The surface that this nanobody covers lies on the kringle domain of human Kremen protein 1. Its strands carry tryptophans and tyrosines, and the surrounding loops mix acidic residues with prolines, further aromatic rings and other polar side chains.

Target sequence: ECFTANGADYRGTQNWTALQGGKPCLFWNETFQHPYNTLKYPNGEGGLGEHNYCRNPDGDVSPWCYVAEHEDGVYWKYCEIPAC

Starting nanobody sequence: DVQLVESGGGLVQPGGSLRLSCAASGFTVSRLMMGWFRQAPGKEREFIGAIAKYGDDTWYAYSEKGRFTISRDNSKNTLYLQMNSLRPEDTAVYYCAASRGHSFSEGLYDYWGQGTLVTVSS

Numbering runs sequentially along each chain, with no antibody scheme. All structures and binding outcomes here are computed predictions of the interface, not measurements. Each design edits the reference, meaning the best binder so far. The first reference is the starting nanobody, which has no reliable placement on the target.

Design 1 puts phenylalanine in place of Trp59 in CDR2 and valine in place of His102 in CDR3. On this prediction, the pair would make binding weaker. Both edits remove side-chain hydrogen-bonding groups, but neither binder is placed well enough for contacts to explain the loss. The edits are dropped.

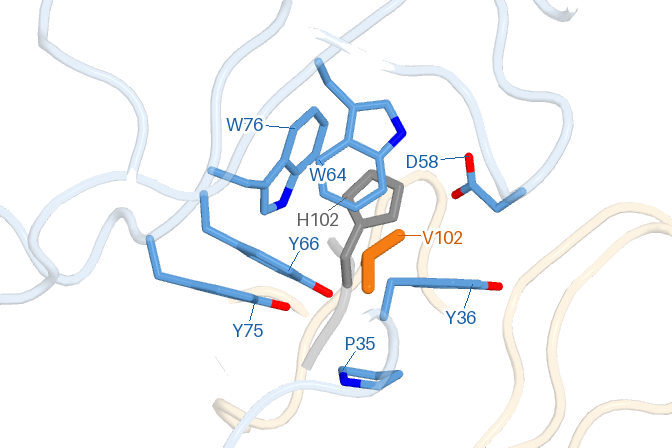
Valine in place of His102, with the old side chain gray, the new one orange and target residues blue, including Asp58, Trp64, Tyr66 and Trp76. Here and below, any dashes link polar atoms that lie close in one sampled model; the text follows the consensus of the predictions, so the two can differ.

Design 2 has histidine in place of Lys53 in CDR2. The predicted binding outcome, set against the reference, is a wash. The binder now takes a definite position, with His53 hydrogen-bonded to the backbone of target Asp58, but this brings no clear advantage and Lys53 stays.

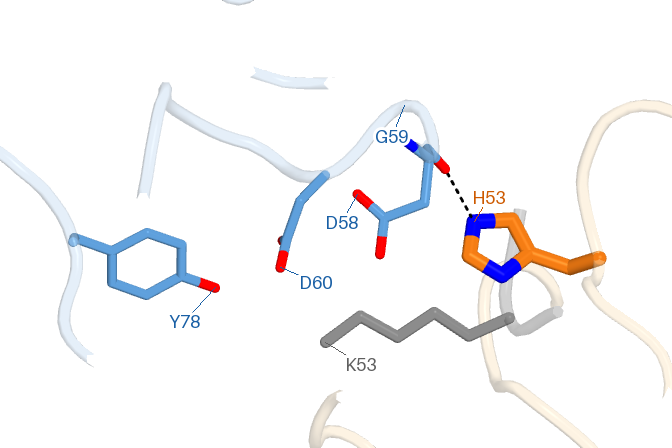
Histidine in place of Lys53, with target Asp58, Gly59, Asp60 and Tyr78.

Design 3 introduces leucine in place of Phe104 in CDR3, which has little effect on modelled binding. The leucine rests against target Pro35, a reasonable nonpolar pairing, although the reference offers no dependable contacts for comparison. Phe104 stays.

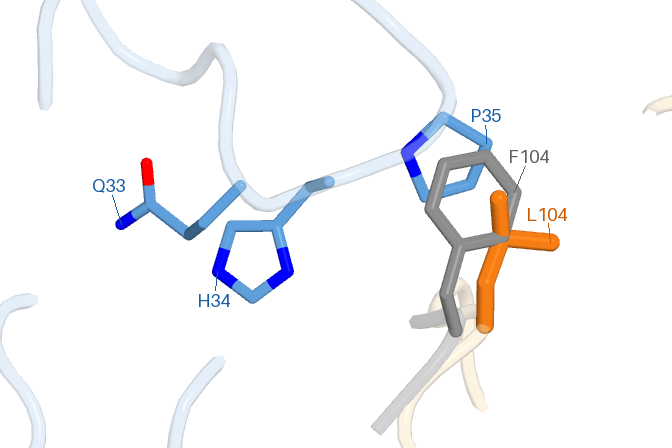
Leucine in place of Phe104, with target Gln33, His34 and Pro35.

Design 4, with asparagine in place of His102 and methionine in place of Ser103, underperforms the reference in predicted binding. CDR3 gives up a ring and a small hydroxyl side chain, but the docking is uncertain and neither edit can be singled out. Both are discarded.

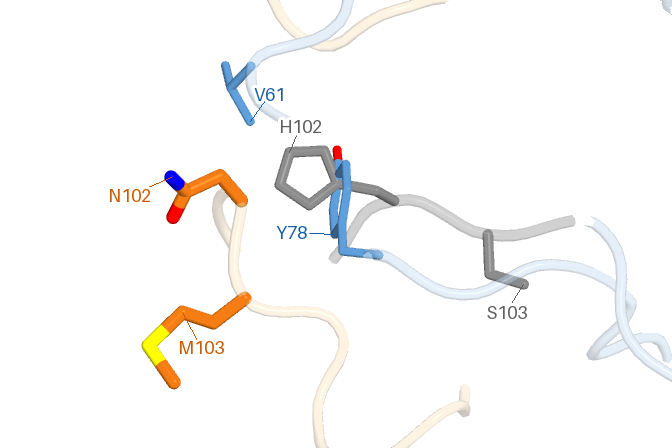
Asparagine in place of His102 and methionine in place of Ser103, with target Val61 and Tyr78 and the old binder overlaid on the new pose.

Design 5 puts aspartate in place of Gly101 in CDR3. As a result, computed affinity decreases. An added negative charge could be unwelcome near an acidic surface, but there is no trustworthy complex in which to check this. Gly101 is kept.

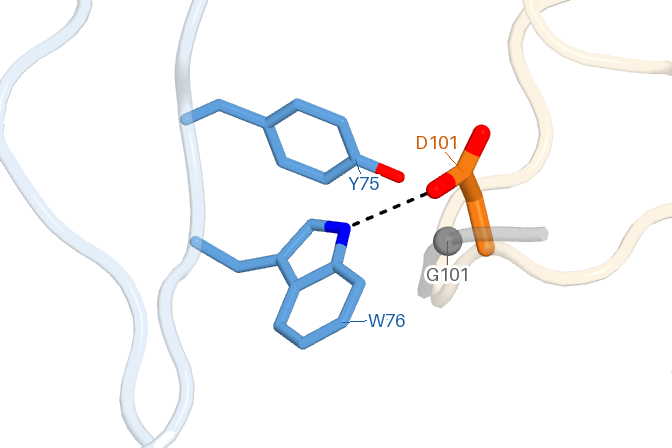
Aspartate in place of Gly101, with target Tyr75 and Trp76.

Design 6, with tyrosine in place of Gly101, gives a predicted affinity loss, again without a settled position on the target. Since an acid and a neutral ring both do worse, the loop may need glycine's small size or backbone freedom. The reference is unchanged.

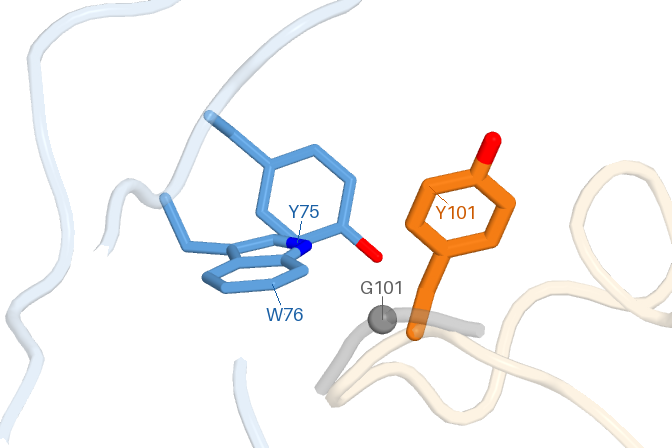
Tyrosine in place of Gly101, with target Tyr75 and Trp76.

Design 7 combines arginine in place of Gly55 in CDR2 with leucine in place of Phe104. On this prediction, binding would be about the same. The placement is too uncertain to assign partners to either side chain, and neither edit is carried forward.

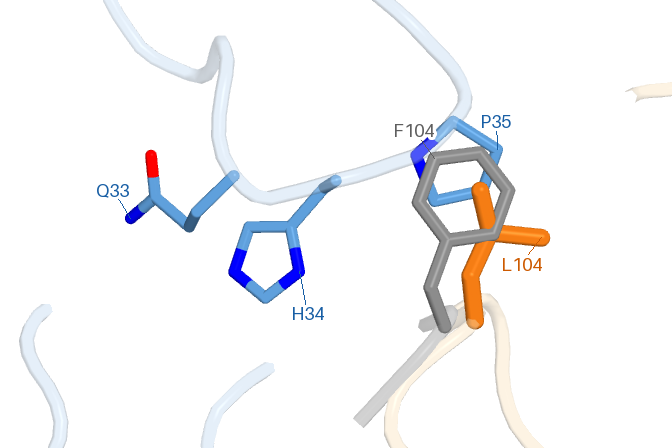
Leucine in place of Phe104, with target Gln33, His34 and Pro35.

Design 8 has phenylalanine in place of Met33 in CDR1 and lysine in place of His102. The predicted outcome against the reference is a gain, and a well-defined complex replaces an uncertain one. Phe33 lies against target Pro35. Lys102 forms salt bridges with target Asp58 and Asp60 and packs among target Trp64, Tyr66 and Trp76, while its backbone hydrogen-bonds to target Tyr66 and Tyr75.

Such a pocket suits lysine, with rings to surround the hydrocarbon chain and carboxylates to meet the charged tip. The edits arrive together, however, so the credit cannot be divided. This design becomes the reference.

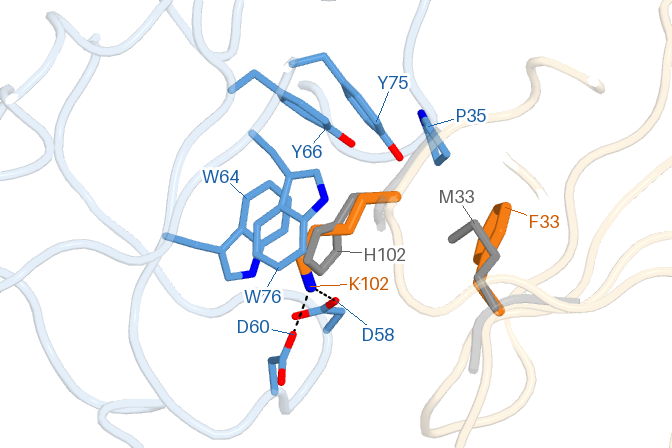
Lysine in place of His102 and phenylalanine in place of Met33, with target Pro35, Asp58, Asp60, Trp64, Tyr66 and Trp76.

Design 9 introduces histidine in place of Lys102 and tyrosine in place of Phe104, which together improve modelled binding. His102 trades the salt bridges for hydrogen bonds to the same target aspartates, also packs against target Asp60, and keeps the aromatic and backbone contacts. Where Phe104 touches target His34 and Pro35, Tyr104 touches only the proline, and binder Ser103 now meets that histidine.

CDR2 loses the packing of Tyr54 on target Asp58, along with hydrogen bonds from the Thr58 backbone to target Lys40 and from Trp59 to the target Pro35 backbone. This mixed exchange does not readily explain the gain, but it suggests that the pocket can do without salt bridges. Both edits enter the reference.

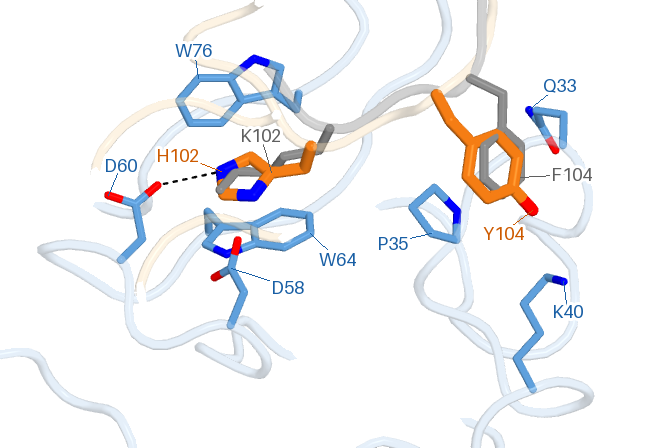
Histidine in place of Lys102 and tyrosine in place of Phe104, with target Pro35, Asp58, Asp60, Trp64 and Trp76.

Design 10, with tyrosine in place of Leu32 in CDR1 and lysine in place of His102, roughly matches the reference in predicted binding. Neither residue at position 32 keeps in touch with the target. Lys102 recovers its salt bridges, and binder Tyr54, Asp57 and Thr58 gain contacts with target Asp58, Tyr41 and Lys40 respectively, while Ser103 stops packing on target His34. Unless the edit at 32 masks a difference, lysine and histidine seem to serve the pocket similarly. The reference stands.

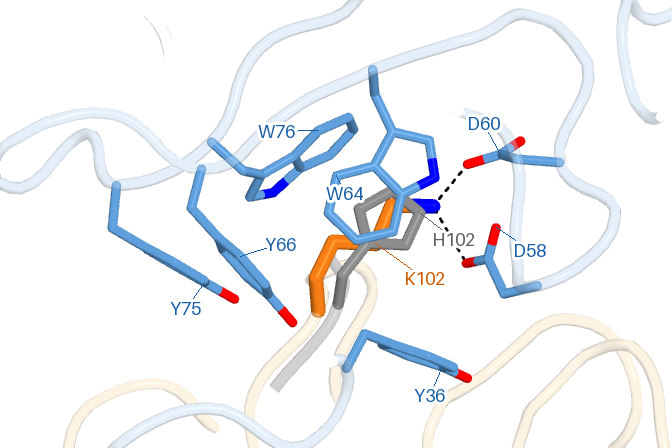
Lysine in place of His102, with target Asp58, Asp60, Trp64, Tyr66 and Trp76.

Design 11 puts leucine in place of Phe33 and serine in place of Tyr54. As a result, computed affinity falls sharply. In the reference, Phe33 covers target Pro35 and Tyr54 lies over target Gly59 and Asp60, whereas the edited binder cannot be placed reliably. Broad rings probably fit these loop surfaces better than smaller side chains do, though either edit could account for the damage. Both rings are retained.

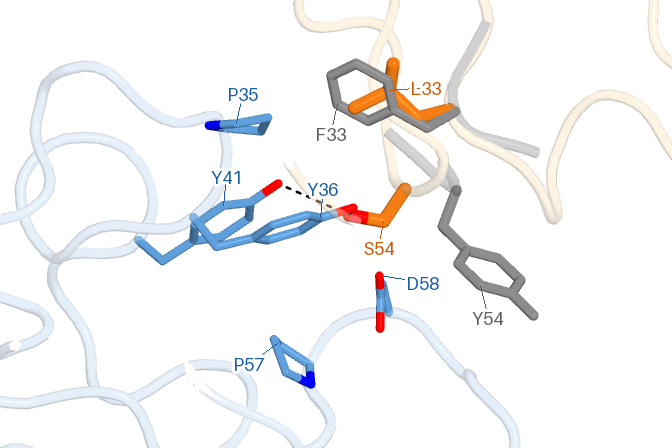
Serine in place of Tyr54 and leucine in place of Phe33, with target Pro35, Tyr36, Pro57 and Asp58 and the old binder overlaid on the new pose.

Design 12, with arginine in place of Gly55 and tyrosine in place of Leu108 in CDR3, gives a predicted affinity gain. Gly55 has no lasting partner, but Arg55 hydrogen-bonds to the backbone of target Pro57 and leans on target Asp58. Leu108 reaches only target Tyr75. Tyr108 keeps that contact, extends its packing to target His34 and Glu69, and hydrogen-bonds to the glutamate, which a leucine side chain cannot do. Either edit may help by adding reach and a polar tip, and both join the reference.

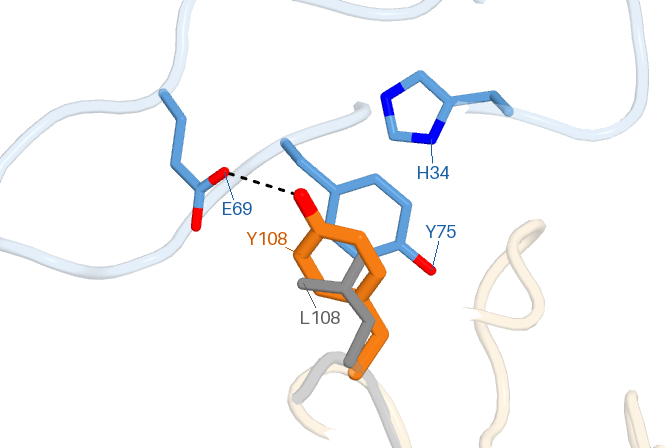
Tyrosine in place of Leu108, with target His34, Glu69 and Tyr75.

Design 13 has serine in place of Ala52 in CDR2. On this prediction, the edit would make binding stronger. Alanine only grazes target Tyr36, and serine does little more, brushing target Tyr36 and Asp58. New hydrogen bonds appear nearby, however: binder Arg55 to target Asp58 through their backbones, binder Asp57 to target Tyr36, and binder Trp59 to target Tyr41. The gain belongs to this single edit, perhaps because the small hydroxyl settles CDR2 into a better-fitting shape. Ser52 is carried forward.

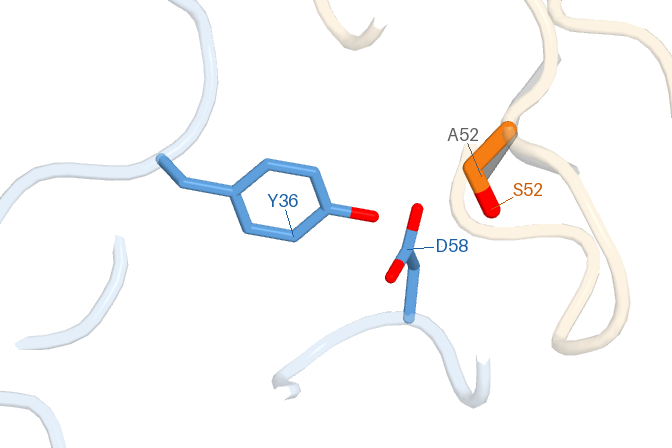
Serine in place of Ala52, with target Tyr36 and Asp58.

Design 14 has serine in place of Arg100 and arginine in place of Gly107, both in CDR3. The predicted outcome against the reference is a wash. Position 100 skims target Trp76 with either side chain. Arg107 makes a salt bridge to target Glu69 where glycine has no stable contact, but binder Arg55 loses its backbone bond to target Asp58, and binder Trp59 exchanges its hydrogen bond to target Tyr41 for packing. These changes may offset one another. Neither edit is kept.

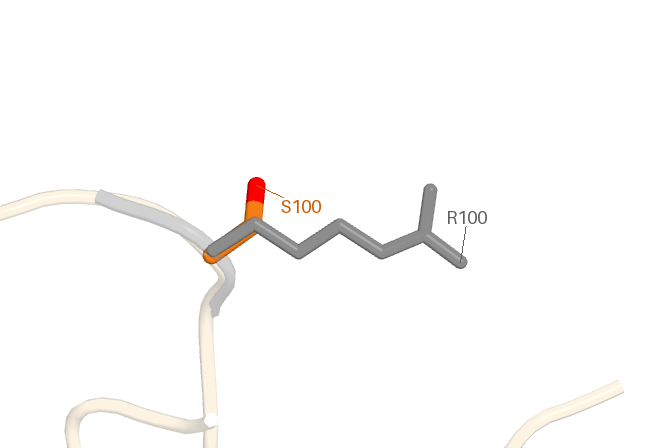
Serine in place of Arg100, with no target residue near enough to be drawn.

Design 15 introduces lysine in place of His102 and leucine in place of Tyr108, which together severely impair modelled binding. Lys102 occupies the pocket with its usual salt bridges, while Leu108 holds target Tyr75 but loses target His34 and Glu69. The CDR2 hydrogen bonds that came with Ser52 give way to others, involving target Tyr41, Lys40 and the Pro35 backbone. Because lysine is tolerated in design 10, removal of Tyr108 is the likelier cause, although no design tests it alone. Both edits are rejected.

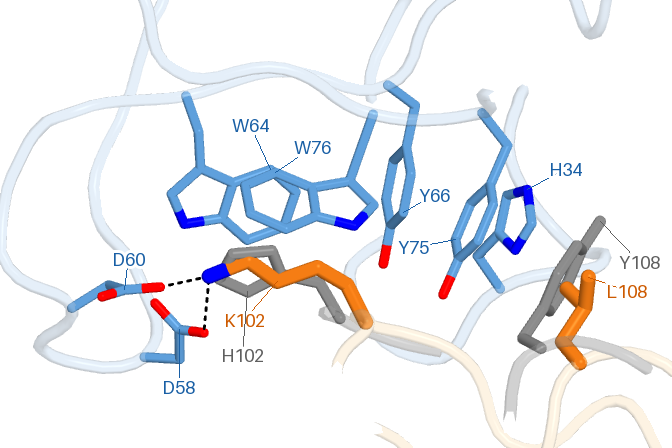
Lysine in place of His102 and leucine in place of Tyr108, with target His34, Asp58, Asp60, Trp64 and Tyr75.

Design 16, with leucine in place of Val29 in CDR1, parallels the reference in predicted binding. Neither side chain consistently meets the target. Elsewhere, binder Ser52 gains a hydrogen bond to target Tyr36 and binder Trp59 packs against target Tyr41, with no evident benefit. Val29 stays.

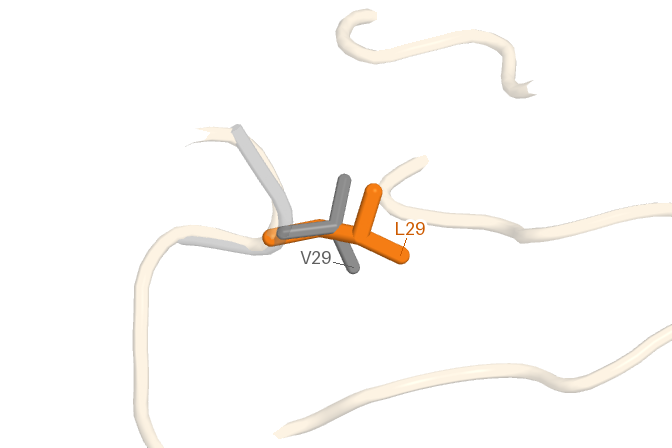
Leucine in place of Val29, with no target residue near enough to be drawn.

Design 17 puts leucine in place of His102 and arginine in place of Tyr108. As a result, computed affinity drops steeply, and the binder no longer docks in a dependable way. Leucine cannot reproduce histidine's hydrogen bonds to target Asp58 and Asp60, and arginine lacks the ring that lies against target His34, Glu69 and Tyr75. Either loss could be responsible, and the edits are dropped.

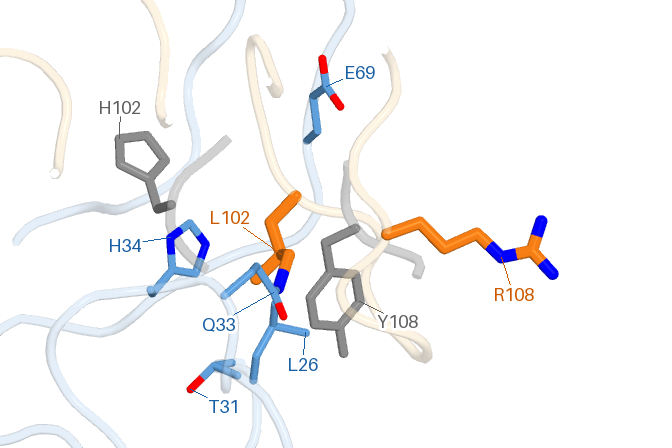
Leucine in place of His102 and arginine in place of Tyr108, with target Gln33, His34 and Glu69 and the old binder overlaid on the new pose.

The best overall is design 13, which has a confidently modelled interface and is predicted to bind far better than the starting nanobody. It differs from the start by Phe33, Ser52, Arg55, Tyr104 and Tyr108.

Final nanobody sequence: DVQLVESGGGLVQPGGSLRLSCAASGFTVSRLFMGWFRQAPGKEREFIGAISKYRDDTWYAYSEKGRFTISRDNSKNTLYLQMNSLRPEDTAVYYCAASRGHSYSEGYYDYWGQGTLVTVSS

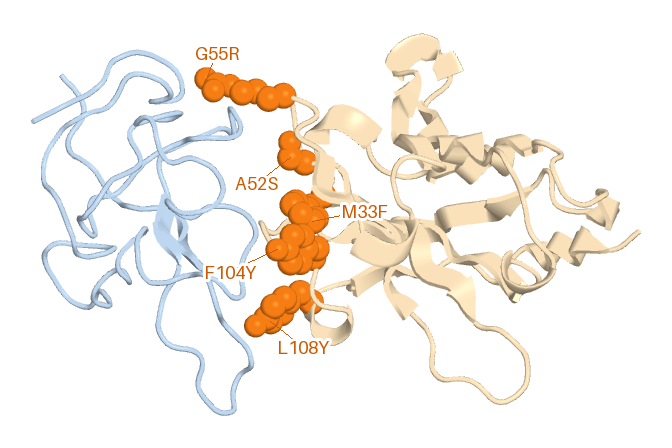
The whole final complex, with the target pale blue, the binder pale orange and side chains that differ from the start as orange spheres.

Against this target, the predictions favor a residue at binder position 102 that can both pack among target Trp64, Tyr66 and Trp76 and bond to target Asp58 and Asp60. Histidine and lysine each do so, whereas designs carrying valine, asparagine or leucine there fare worse, always alongside another edit. The start already has His102, so the surrounding contacts appear to matter too. The favored binder uses aromatic rings for these: Phe33 and Tyr104 on target Pro35, Tyr54 on target Gly59 and Asp60, and Tyr108 against target His34 and Tyr75 with a hydrogen bond to target Glu69.

In CDR2, the predictions favor a small polar serine at 52, within a loop where Lys53 pairs with target Asp60, Arg55 bonds to the target backbone, and Asp57 and Trp59 bond to target Tyr36 and Tyr41. Designs with edits at binder positions 29, 32, 100 and 107 bring no predicted gain, even with an added salt bridge. The predictions argue against aspartate or tyrosine in place of Gly101, against shrinking Phe33 and Tyr54 together, and against giving up His102 and Tyr108 together.